The target is a peptide deformylase-like protein from Staphylococcus epidermidis: MTVKKLVKSTHPILNKTIQPVSTYDQKLKVLLEDLEDTLYHEEAAAISAPQIGVDQSVALIDMEQEGLLQLINPVVKSQSQETVSDLEGSISLPHIYGEVKRSKMITVQSYDINGNAVELTAYDDIARMILHMIDHLNGIQFTKRAHHILNETEVEAYFDNE

The starting design is a 65-residue minibinder: MKMIFKFRIRAKNAEEAREMGIEMAKENGKLNVAKWNISADVEFEEDPNEEGLPLYVVDVILIKK

At the site, the binder's first strand pairs with target E119 and T121, laying M3, F5 and F7 over a hydrophobic patch formed by target M63, L69, V118 and L120. Its second strand pairs with target L68, while binder N32, K35, W36 and K64 gather around target E66.

All structures and binding effects here are computed, not measured. Each variant is built on the best design so far, the incumbent, and compared with it.

First, G29S/N32R is examined. Binder G29 grazes target L68 and Q70, while loop residue N32 hydrogen-bonds to the backbone of target Q65 and E66. Predicted binding is diminished. S29 bonds to the target backbone at Q70, and R32 trades the Q65 bond for one to E64. Either larger side chain may fit poorly.

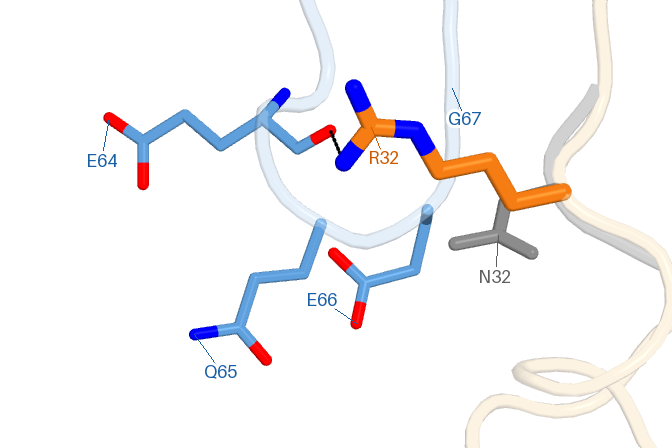
N32R beside target E64, Q65, E66 and G67, with the old side chain gray, the new one orange and target residues blue. Each close-up shows one of several predicted models, with close polar atoms joined by dashes; the description keeps to bonds found in a majority of the models.

The next variant carries F5Y/K6E in the first strand, where F5 rests on target V118 and L120, and K6 pairs with target E119. It roughly matches the incumbent in modelled binding and is set aside. Y5 keeps the hydrophobic contacts and E6 the backbone bond, which may matter more than the like charge now near E119.

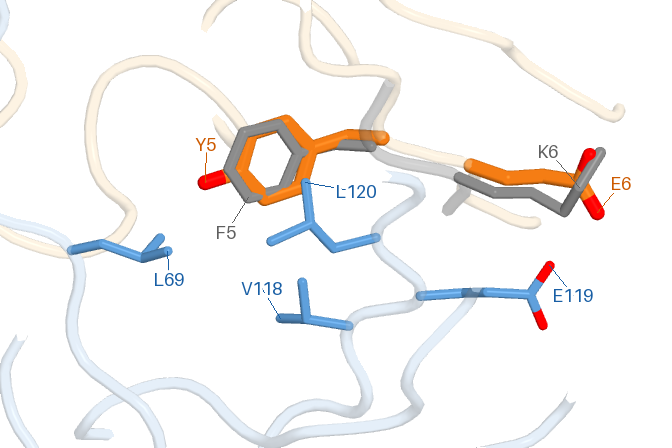
F5Y/K6E with target L69, V118, E119 and L120.

I4A/L31R alters I4, backbone-paired with target T121, and second-strand L31, which skims target M63 and E66 to L68. Given these edits, the variant is expected to fall far short of the incumbent. A4 keeps the pairing and R31 bonds to the L68 backbone, so the contacts do not explain the loss.

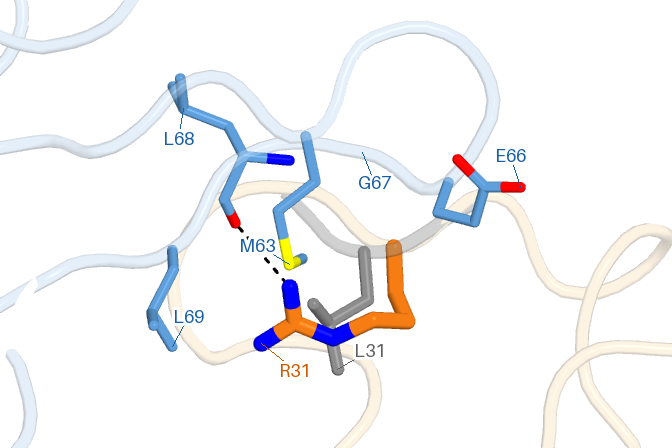
L31R among target M63, E66, G67, L68 and L69.

I4S/M24I again changes the partner of target T121, along with helix residue M24, which brushes target N116. Predicted binding is weakened. S4 retains the backbone bond, while I24 makes no lasting contact. Serine favors strands less than isoleucine does, which may contribute.

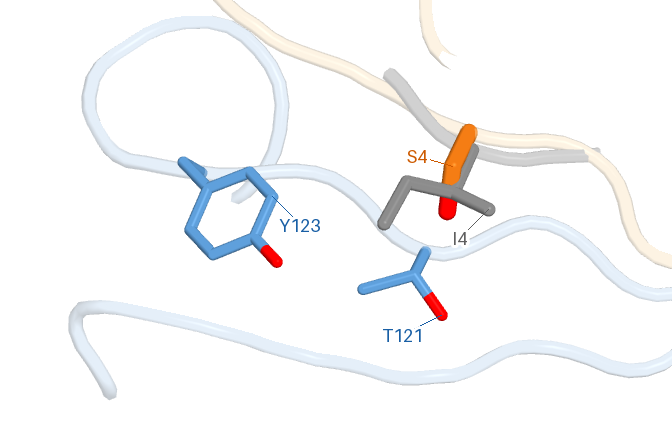
I4S near target T121 and Y123.

In I4W/W36K, the same strand position changes together with third-strand W36, which lies against target M63 and E66 and bonds to the E66 backbone. This variant is predicted to underperform the incumbent by a wide margin. W4 adds contact with target T121 and Y123, but K36 disengages and binder N32 loses its bond to target Q65. Removing the ring at 36 plausibly unsettles this region.

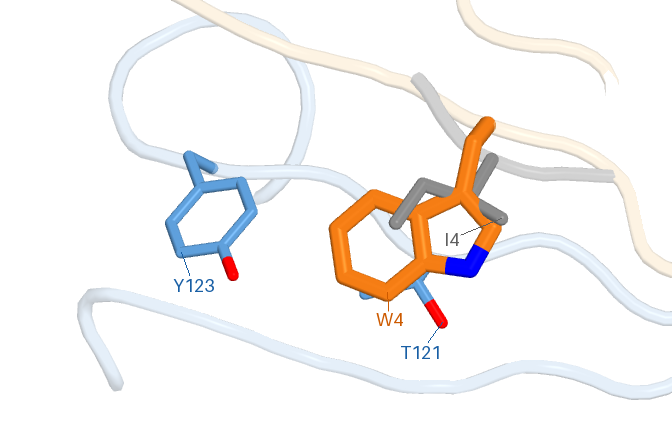
I4W near target T121 and Y123.

K2T/N32D replaces K2, which leans on target Y123, and N32, bonded to target Q65 and E66. Binding is expected to fall well below the incumbent's. T2 still meets Y123, but D32 keeps only the backbone bond to E66. Aspartate lacks asparagine's side-chain hydrogen-bond donor and brings negative charge toward a glutamate, both likely costs.

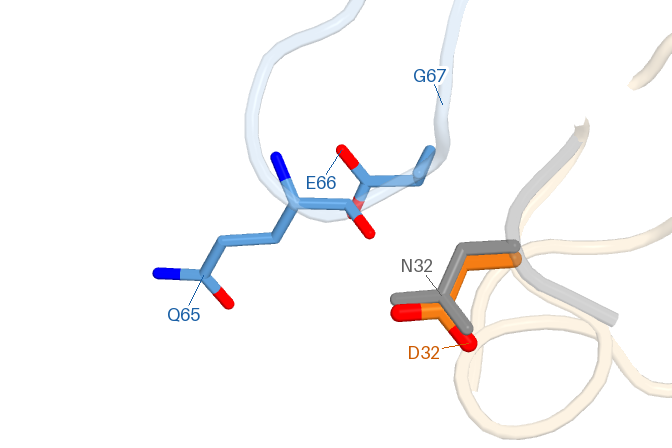
N32D beside target Q65, E66 and G67.

Here M3L/W36F is examined. Binder M3 contacts target M63, L69 and L120, and W36 contacts target M63 and E66. Predicted binding is enhanced, and this variant becomes the incumbent. L3 exchanges L69 for target A122, while F36 stays against E66 without a hydrogen bond. Branched leucine may suit the hydrophobic patch better.

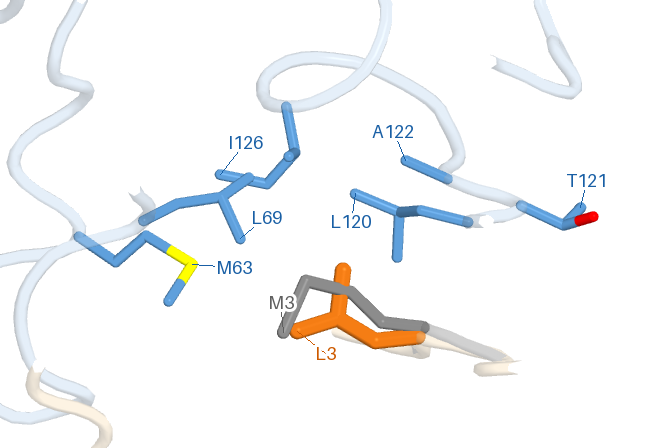
M3L among target M63, L69, L120, T121, A122 and I126.

K2G/N32E removes the side chain resting on target Y123 and the amide bonded to target Q65. The variant underperforms the new incumbent in modelled binding. G2 hardly reaches the target, and although E32 touches Q65 and E66, neither it nor binder K35 hydrogen-bonds to Q65. An acid at 32 may again be unwelcome, though glycine could also loosen the strand.

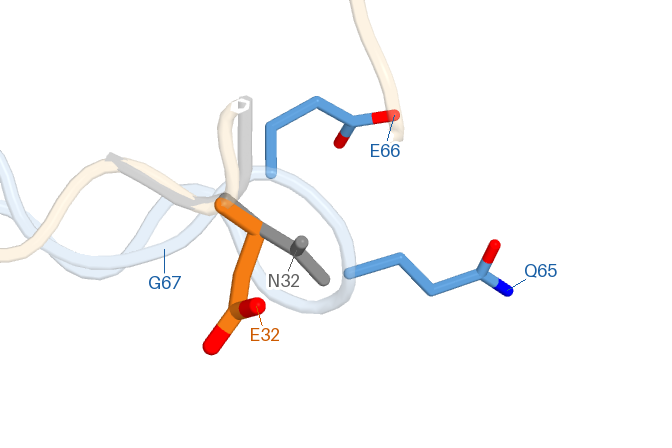
N32E beside target Q65, E66 and G67.

K35L/F36W changes loop residue K35, which bonds to target Q65 and touches E66, and F36, also against E66. Given this pair, the variant is expected to bind about as well as the incumbent, which stays. L35 touches both residues without the bond, and W36 regains its original contacts. Unless the edits offset each other, either ring serves at 36, hinting that M3L contributed to the earlier gain.

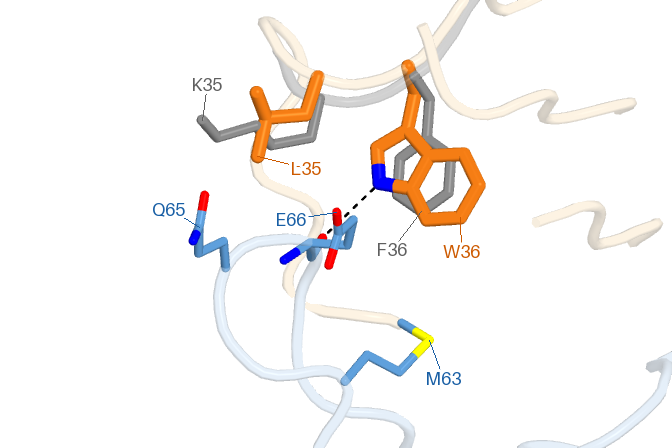
K35L/F36W with target M63, Q65 and E66.

Next comes E27N/N28Q, where the binder's helix runs into a loop. E27 has no stable partner, and N28 only grazes target L69, D112 and V118. Predicted binding improves, making this the incumbent. Q28 lies against V118 and forms a backbone bond with target Q70, while binder F5 and M24 gain contact with target L69 and N116, respectively. N27 sits lightly by D112, so removing a negative charge may help alongside the closer fit.

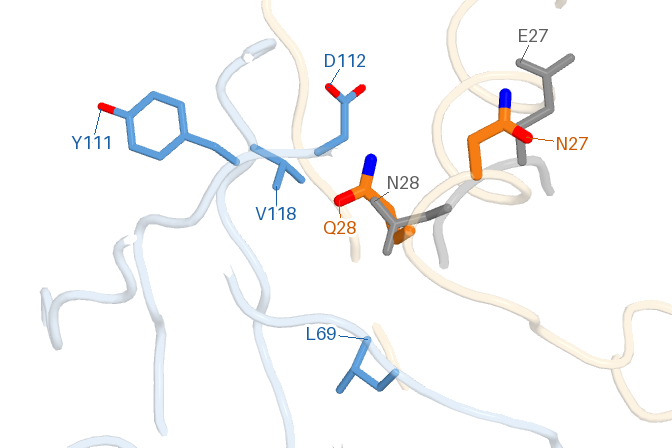
E27N/N28Q with target L69, Y111, D112 and V118.

Another variant carries Q28L/F36R, replacing the glutamine at target Q70 and V118 and the ring at target E66. It is predicted to underperform the incumbent severely. L28 preserves its contacts and adds target D112, but R36 disengages and binder K35 no longer nestles against target Q65 and E66. As with W36K, losing the ring is the likelier cause, though neither variant isolates it.

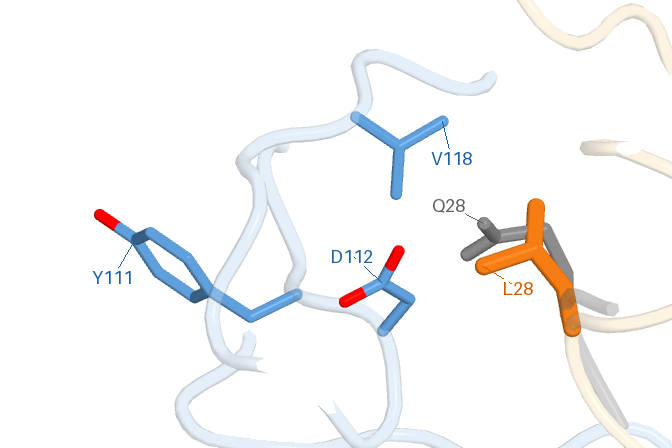
Q28L near target Y111, D112 and V118.

K6R/K35R swaps two lysines, one backbone-paired with target E119, the other contacting target Q65 and E66. The variant is expected to roughly equal the incumbent and is not kept. R6 retains the pairing, and R35 gains a salt bridge to E66 as binder K64 loses its own, probably an even trade.

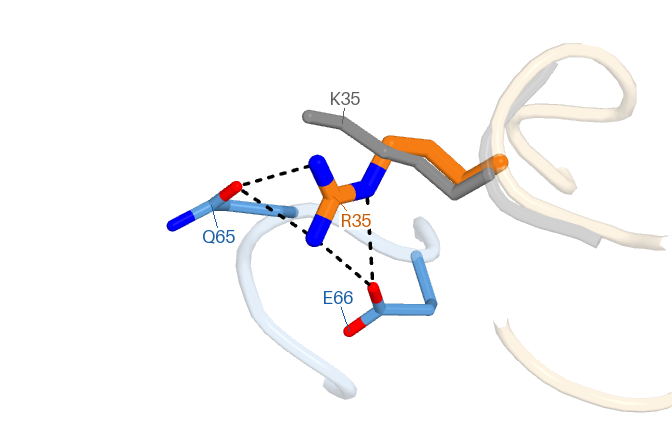
K35R beside target Q65 and E66.

Here F7Y/K35R is examined, combining that loop edit with a change to F7, which rests on target V118. Predicted binding is essentially unaffected, and the incumbent stands. Y7 keeps the V118 contact, and R35 again takes over the salt bridge from binder K64, apparently adding little.

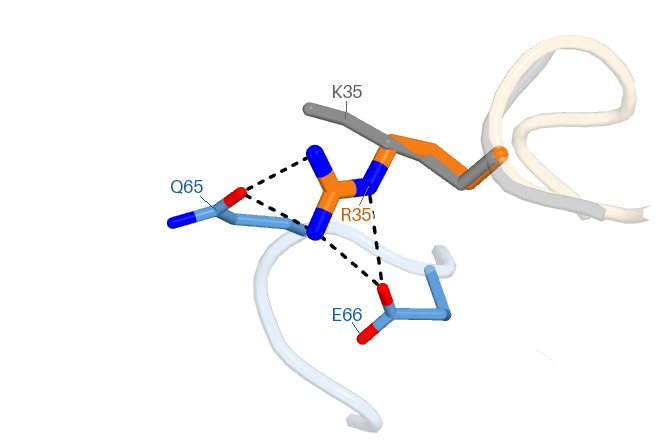
K35R with target Q65 and E66.

With K6R/E51Q, the partner of target E119 changes along with E51, a loop residue lacking any persistent target contact. The variant about matches the incumbent in computed binding and is left behind. R6 keeps the backbone bond and Q51 stays uninvolved, consistent with an unchanged interface.

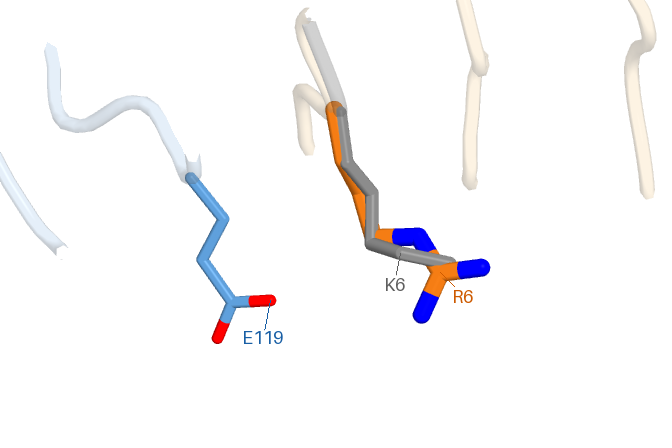
K6R opposite target E119.

K6R/F7Y edits the strand neighbors that meet target E119 and V118. Given both, binding is expected to stay about level, so the incumbent remains. Both contacts persist, suggesting room for conservative changes here.

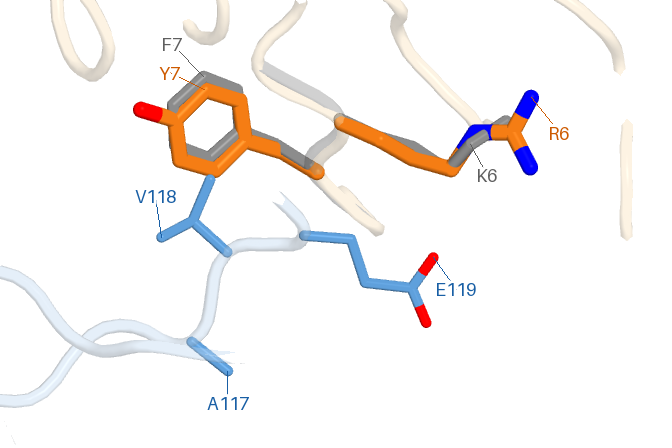
K6R/F7Y along target A117, V118 and E119.

Now F7L/G29M is examined, altering the ring on target V118 and the glycine that skims target L68 and Q70. Predicted binding is reduced. L7 and M29 both touch V118, but binder Q28 loses that contact and its bond to Q70. Methionine may crowd out its neighbor, and the earlier G29S variant also fits a preference for glycine.

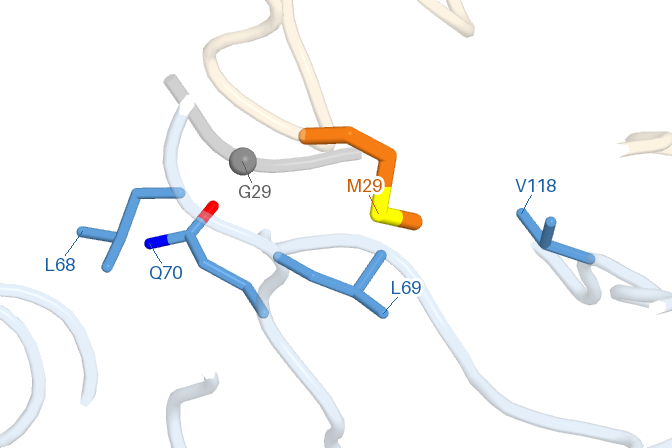
G29M among target L68, L69, Q70 and V118.

The variant carrying I4M/Q28S changes I4, paired with target T121, and Q28, which engages target Q70 and V118. It is predicted to underperform the incumbent. M4 adds side-chain contact with T121, but S28 loses the Q70 bond, and binder L3, F5 and M24 each shed a contact. Either edit may shift how the binder sits.

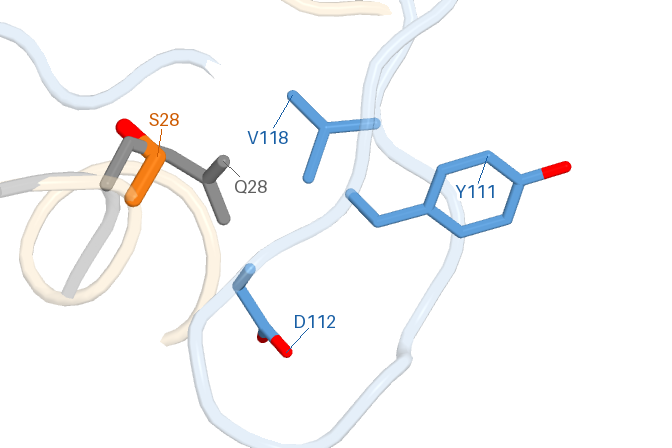
Q28S near target Y111, D112 and V118.

The best design overall carries M3L/E27N/N28Q/W36F, with a confidently modelled interface and better predicted binding than the start: MKLIFKFRIRAKNAEEAREMGIEMAKNQGKLNVAKFNISADVEFEEDPNEEGLPLYVVDVILIKK

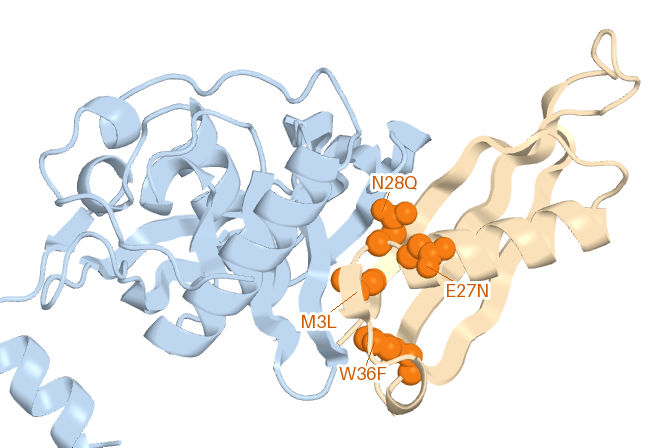
The final complex, with the target pale blue, the binder pale orange and the side chains of M3L/E27N/N28Q/W36F as orange spheres.

The predictions favor a binder that pairs its backbone with two target strands: binder positions 4 and 6 with target T121 and E119, and positions 28, 30 and 32 with target Q70, L68 and E66. The hydrophobic patch is well served by leucine at binder position 3 and phenylalanine or tyrosine at 5 and 7, with N27 and Q28 favored together at its edge.

Around target E66, they favor asparagine at binder position 32, an aromatic ring at 36 and a salt bridge from K64 or R35, while binder K30 bridges to target E36. Binder positions 6 and 35 tolerate change. The edits to avoid are charged residues at 32, basic residues at 36, larger residues at 29, replacements for I4 and possibly arginine at 31, although each of these cautions is inferred from paired edits.